# Exploring a minibinder against a Nudix hydrolase domain

The target is a Nudix hydrolase domain-containing protein.

Target sequence: MPKKSAGLLPFRRRGDVLEVLIAHPGGPFWSRKDLGAWSVVKGEYTDEDPRDAARREFTEETGYEPPEELSIELPVITQRGGKIVTVFAVEADFDPASAVSNTFEMEWPPKSGTKTTFPEIDRVEWFSVAEARSKLNAAQVVLLDHLQENVVD

Starting binder: SKEEAYEALKYLQSRKDELEDDLKEAKAYYDYVKDTTDKAAIKHVQDFIDNVLESIDYIDSLMEFIRENN

Structure prediction before any mutation:
Amino acid sequence: MPKKSAGLLPFRRRGDVLEVLIAHPGGPFWSRKDLGAWSVVKGEYTDEDPRDAARREFTEETGYEPPEELSIELPVITQRGGKIVTVFAVEADFDPASAVSNTFEMEWPPKSGTKTTFPEIDRVEWFSVAEARSKLNAAQVVLLDHLQENVVD
Amino acid sequence: SKEEAYEALKYLQSRKDELEDDLKEAKAYYDYVKDTTDKAAIKHVQDFIDNVLESIDYIDSLMEFIRENN
Repeated sequence: MPKKSAGLLPFRRRGDVLEVLIAHPGGPFWSRKDLGAWSVVKGEYTDEDPRDAARREFTEETGYEPPEELSIELPVITQRGGKIVTVFAVEADFDPASAVSNTFEMEWPPKSGTKTTFPEIDRVEWFSVAEARSKLNAAQVVLLDHLQENVVD
Repeated sequence: SKEEAYEALKYLQSRKDELEDDLKEAKAYYDYVKDTTDKAAIKHVQDFIDNVLESIDYIDSLMEFIRENN
């Protein structure tokens, strides 16, 4: 069975500019990465409704409570390894400074015997769709096209 | 133009070389942790490796497109 993930993509309007909220992963391998490193807030699930999984994962990773109504189900994408990602777009306005992420531990530095704690997401930010195209993981960029097609006046 | 294509290919190759260095470092860490019980470390580095490989595949596709159209 391929791994399945579900995610939530908040969007908002700033005048004529459409913006999306996306996340930068925490941990030592990502700390110097920016372009192509950002992701929709998403998580793996096995046996639940993908909408419910997207909402649960969003709250777990950010501390935000998404609106009850999900606005737009976007077409499914496939990431490397056959990972299936289902994303729901929702109109919302969250303060990025208030995000609170779960943490994880891993041995770092390598061969140190030391467990170091890192956030799963080290920050979230609003980007215009144009900016987000360069920030997002390449496999996810198509989600921006789908969003724009669905929120045209 | 062929001059713009040449410069784009050089840039993309430089990006790819950097990603291959990242991949080498990440694979070394994976080899260190793969037989341990540190499931979070294994998942974290696997996710990073997958992202790097995905980026390399994308860059290869762009370079192929540029070569075929110039």

Every structure and binding outcome here is a computational prediction, and none comes from an assay.

## Variant 1

Problem: Up, down or flat: predicted binding after Ala26Leu, Tyr29His and Tyr32Val in the starting binder?

Solution: Sharply down. In the binder's first helix, Tyr29 and Tyr32 both hydrogen-bond to target Glu107, and Tyr32 also bonds to the backbone of target Lys111. The smaller replacements lose these bonds, and His29 no longer touches target Met106. Leu26 meets target Phe29 as alanine does. The starting binder remains the template, meaning the best design so far, on which each variant is built.

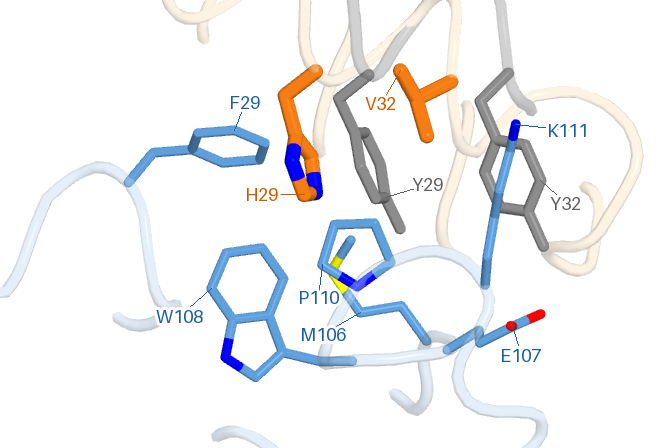
Tyr29His and Tyr32Val near target Phe29, Glu107 and Pro110, with old side chains gray, new ones orange and target residues blue. Each close-up shows one of several predicted models, with close polar atoms joined by dashes; the description keeps to bonds found in a majority of the models.

## Variant 2

Problem: Hypothetically, would Ala26Arg and Tyr32Met make this binder worse or better?

Solution: Much worse, by prediction. Arg26 keeps the contact with target Phe29. Met32 still lies against target Pro110 and Lys111, but loses Glu107 and tyrosine's hydrogen bonds. Nonpolar contact alone seems insufficient here, though the arginine may share the blame.

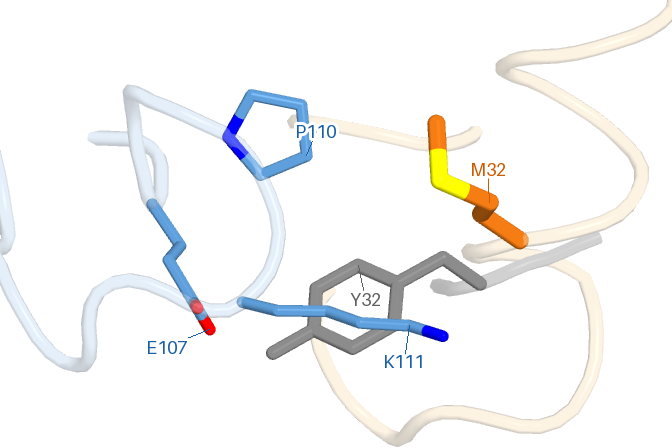
Tyr32Met beside target Glu107, Pro110 and Lys111.

## Variant 3

Problem: What would you expect Asn51Pro and Asp57Tyr to do to binding strength, if anything?

Solution: Probably nothing, so the template stays. In the second helix, Pro51 touches target Trp30 as asparagine does, although proline usually strains helices. Tyr57 trades a salt bridge with target Arg80 for a hydrogen bond and close contact, which may be a fair exchange.

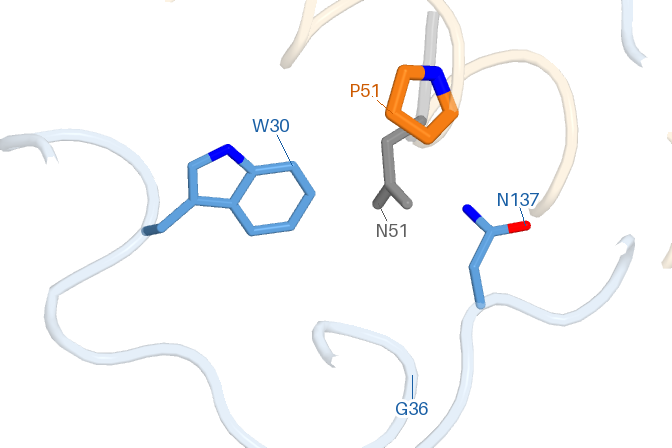
Asn51Pro with target Trp30, Gly36 and Asn137.

## Variant 4

Problem: What is the verdict on Tyr29Trp, Tyr32Phe and Asp50Lys?

Solution: Detrimental in the model. Trp29 keeps tyrosine's nonpolar contacts but loses its bond to the backbone of target Glu107. Phe32, lacking a hydroxyl, retains only contact with target Lys111. Lys50 brings a positive side chain against target Arg80. Any of these could contribute.

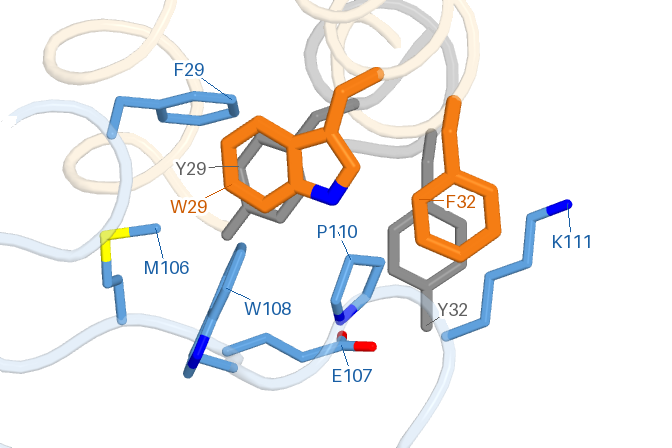
Tyr29Trp and Tyr32Phe near target Phe29, Glu107, Trp108 and Lys111.

## Variant 5

Problem: Is the variant with Ala26Arg, Phe48Trp and Asp50Leu an upgrade or a downgrade?

Solution: A predicted downgrade. Arg26 bonds to the backbone of target Phe29, Leu50 meets target Arg80, and Trp48 spreads beyond target Phe29 and Trp30 to Gly27, Pro28, Phe104 and Met106. However, binder His44 loses target Gly27 and Met106, and binder Val45 loses target Phe29. The larger ring may be crowding out its neighbours.

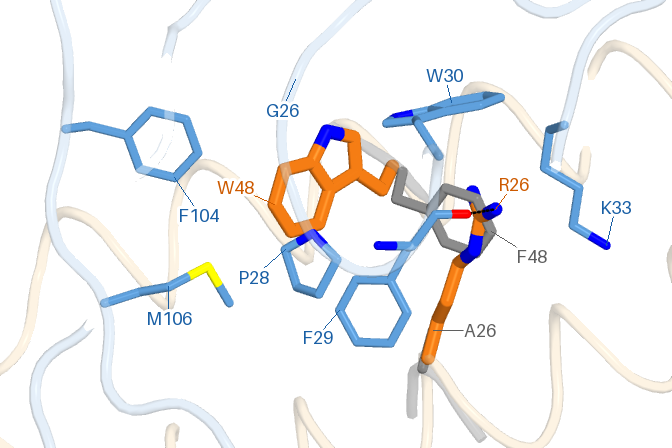
Phe48Trp and Ala26Arg around target Phe29, Trp30, Phe104 and Met106.

## Variant 6

Problem: Would Tyr29Trp and Asp57Tyr be worth keeping?

Solution: No, predicted binding declines steeply. Trp29 again lacks the bond to target Glu107, and now loses target Met106 too. Tyr57 touches target Arg80 with neither a salt bridge nor a hydrogen bond. Since variant 3 tolerates Tyr57, the tryptophan is the likelier cause.

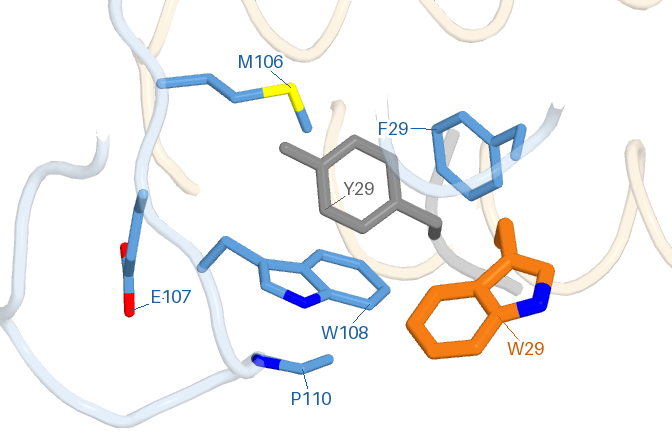
Tyr29Trp among target Phe29, Met106, Glu107, Trp108 and Pro110.

## Variant 7

Problem: Does predicted binding go up, down or stay flat after Asp38Thr, Phe48Ala and Asp50Ile?

Solution: Down. From the loop between the binder's helices, Asp38 bonds to the backbone of target Glu107 and forms a salt bridge with target Lys115. Threonine does neither. Ala48 still meets target Phe29 and Trp30, but offers them less surface and loses target Lys33. Ile50 only grazes target Gln79.

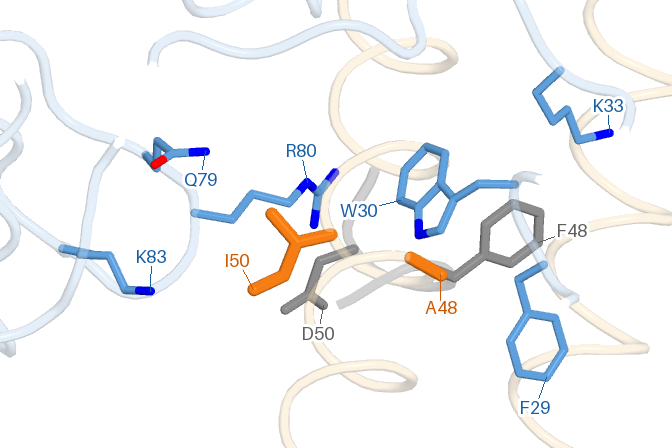
Phe48Ala and Asp50Ile with target Phe29, Trp30, Lys33 and Gln79.

## Variant 8

Problem: Would Asp38Pro, Ala41Leu and Asp47Tyr make the binder worse or better?

Solution: Worse, the model suggests. Pro38 has no lasting hold on the target, and Tyr47 exchanges a salt bridge with target Lys83 for contact with target Trp30. Leu41 adds target Phe104 to its Met106 contact, while binder His44 loses target Gly27 and Met106. The added nonpolar contact apparently fails to cover the losses.

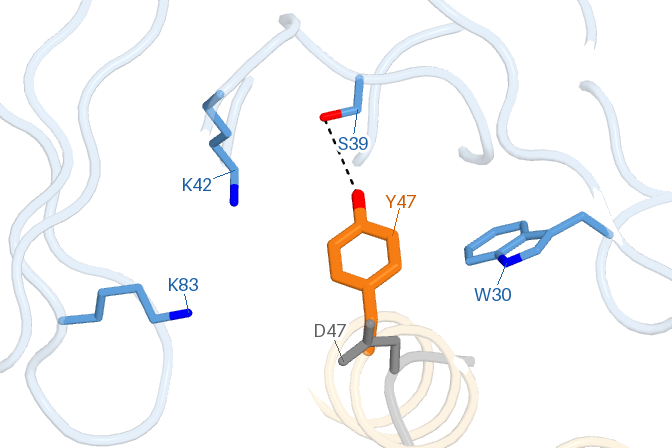
Asp47Tyr near target Trp30 and Lys83.

## Variant 9

Problem: What effect on binding would you expect from His44Phe, Phe48Met and Asp50Trp?

Solution: They probably weaken it greatly. Phe44 adds target Pro28 and Trp30 to histidine's contacts, and Trp50 lies against target Arg80 and Gly81. Met48 gives up an aromatic ring and contact with target Lys33, while binder Val45 loses target Phe29 and binder Glu54 its bond to target Asn137. These shifts do not clearly explain so large a fall.

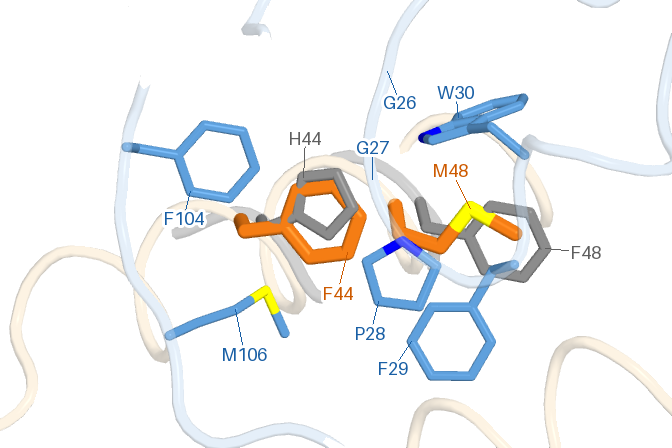
His44Phe and Phe48Met beside target Pro28, Phe29, Trp30 and Phe104.

## Variant 10

Problem: What is the verdict on Asp22Glu, Asp38Asn and Asp47Arg?

Solution: Predicted to be detrimental. Glu22 preserves the salt bridge with target Lys33. Uncharged Asn38 bonds to the backbone of target Glu105 instead of Glu107 and loses target Lys115. Arg47 switches its salt bridge from target Lys83 to Glu120. The original charge pairings may fit better.

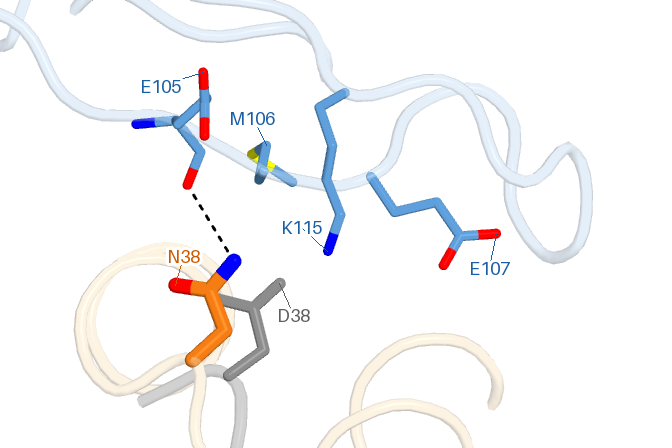
Asp38Asn with target Glu105, Glu107 and Lys115.

## Variant 11

Problem: Do Tyr29Leu, Ala40Phe and Asp50Asn amount to an upgrade or a downgrade?

Solution: A large downgrade in predicted binding. Leu29 keeps target Phe29 and Pro110 but loses Met106, Trp108 and the bond to Glu107. Phe40 settles against target Phe104 and Asn50 against target Arg80, apparently without making up the difference.

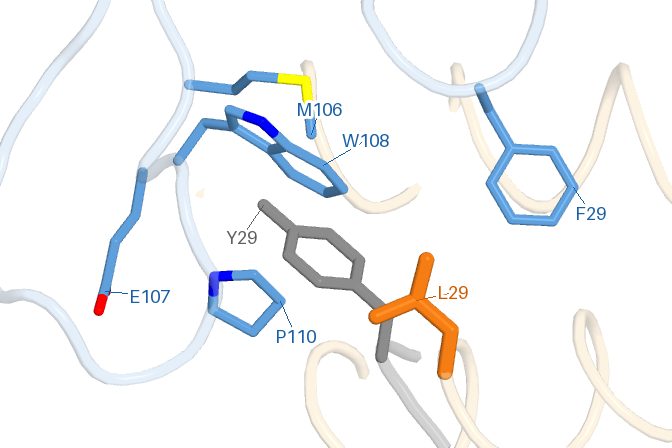
Tyr29Leu near target Phe29, Met106, Trp108 and Pro110.

## Variant 12

Problem: If Val52Met and Leu53Ile were adopted, would they be worth keeping?

Solution: Yes, predicted binding improves, and this variant becomes the template. Val52 has no consistent partner, whereas the longer, flexible methionine reaches target Lys33. Ile53 rests against target Arg80 as leucine does. The new reach plausibly outweighs the loss of binder Phe48's contact with target Lys33 and binder Asp57's salt bridge with target Arg80.

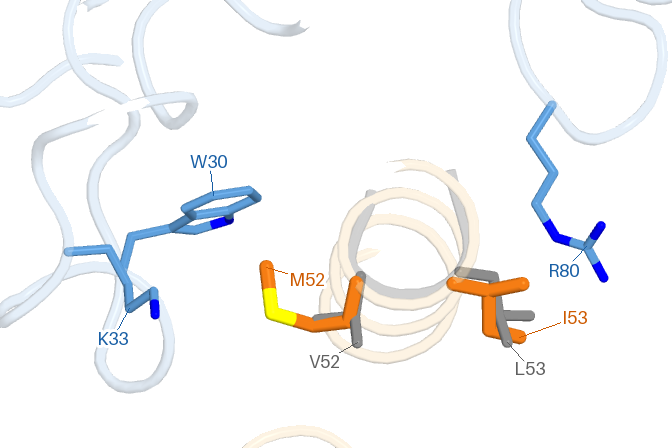
Leu53Ile and Val52Met with target Trp30, Lys33 and Arg80.

## Variant 13

Problem: Up, down or flat: predicted binding after Asp50His, Ile53Leu and Glu64Lys?

Solution: Flat, so the template stays. Positions 50 and 53 touch target Arg80 before and after, position 64 remains out of contact, and binder Asp57 regains its salt bridge. That leucine can return without a net cost hints that Met52 matters more than Ile53.

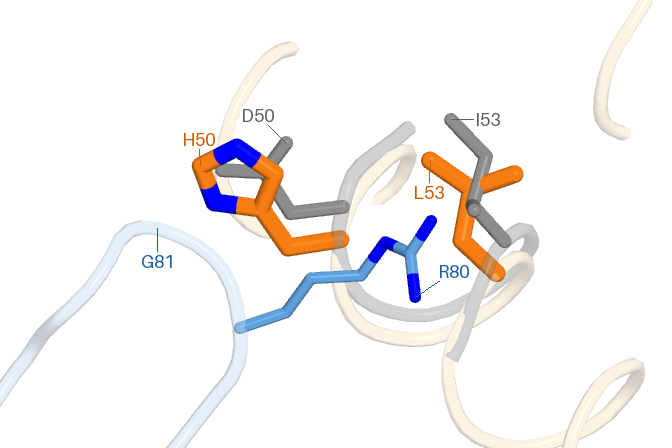
Asp50His and Ile53Leu beside target Arg80 and Gly81.

## Variant 14

Problem: Hypothetically, would Glu25Ala, Ala26Gly and His44Tyr leave the binder worse or better?

Solution: Better, by prediction, and all three enter the template. Tyr44 keeps histidine's contacts with target Gly27, Phe29, Phe104 and Met106, adds Pro28 and Trp30, and hydrogen-bonds to the backbones of target Gly26 and Phe29. Phenylalanine covers the same patch in variant 9 without these bonds, so the hydroxyl may matter, although neither substitution is tested alone. Binder Ala25 and Gly26 only brush target Phe29.

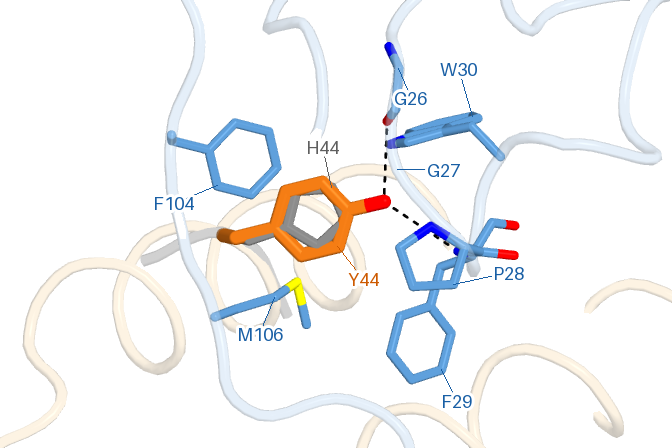
His44Tyr among target Gly26, Pro28, Phe29, Trp30 and Phe104.

## Variant 15

Problem: What would you expect Asp21Val, Asp57Glu and Leu62Gln to do to binding?

Solution: Probably nothing, and they are not carried forward. Positions 21 and 62 engage the target neither before nor after. The longer Glu57 forms a salt bridge with target Arg80 that the template's aspartate lacks, but with no net benefit, perhaps because exposed charge pairs compete with water.

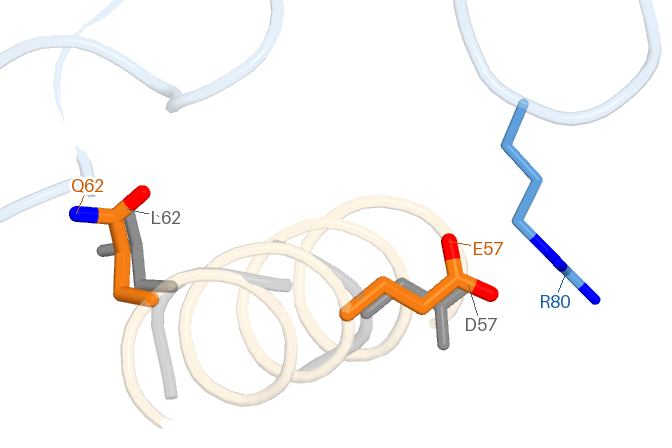
Asp57Glu and Leu62Gln shown with target Arg80.

## Variant 16

Problem: What is the verdict on Lys43Arg and Asp57Glu?

Solution: Neutral in the model, leaving the template unchanged. Arg43 loses lysine's salt bridge with target Glu44, and this time Glu57 finds no regular partner. Neither charge pair appears decisive.

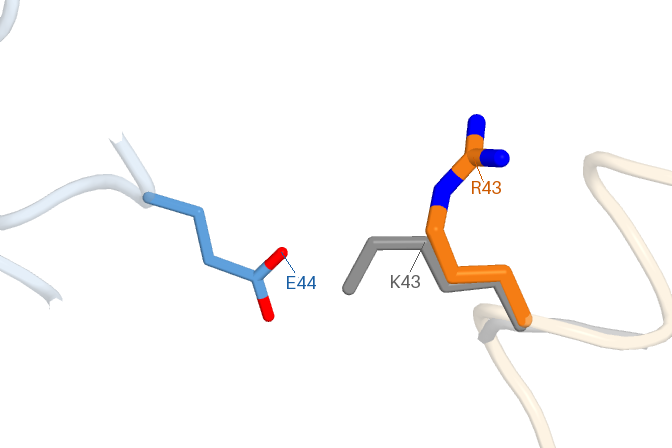
Lys43Arg near target Glu44.

## The resulting design

Variant 14 is the best overall, carrying Glu25Ala, Ala26Gly, His44Tyr, Val52Met and Leu53Ile. It is predicted to bind better than the starting binder, and its interface is modelled with confidence.

Final binder: SKEEAYEALKYLQSRKDELEDDLKAGKAYYDYVKDTTDKAAIKYVQDFIDNMIESIDYIDSLMEFIRENN

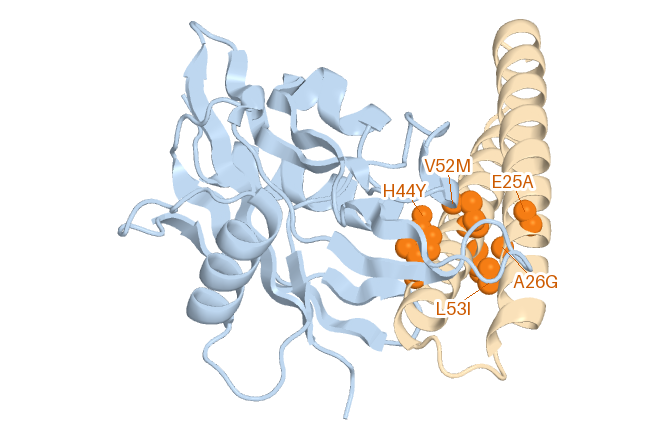
The whole final complex, with the target pale blue, the binder pale orange and side chains that differ from the start as orange spheres.

## What this target wants

The predictions favor aromatic rings that also make hydrogen bonds. Binder Tyr29 and Tyr32 hold the target's Met106 to Lys111 stretch, while Tyr44 covers the patch around target Phe29, Trp30 and Phe104 and bonds to its backbone. Binder Phe48 and a long, nonpolar Met52 extend the contact across target Trp30 to Lys33.

Around these, the favored design pairs acidic binder residues 22 and 50 with target Lys33 and Arg80, respectively, while binder Glu54 hydrogen-bonds to target Gln79 and Arg80. Binder positions 43, 53 and 57 appear more forgiving.

The predictions argue against replacing binder Tyr29, Tyr32 or Phe48, and against added bulk that displaces neighbouring contacts. Variants replacing binder Asp38 or Asp47 also fare worse, although neither is a prominent contact in the final model. Because every variant combines substitutions, these preferences remain inferences.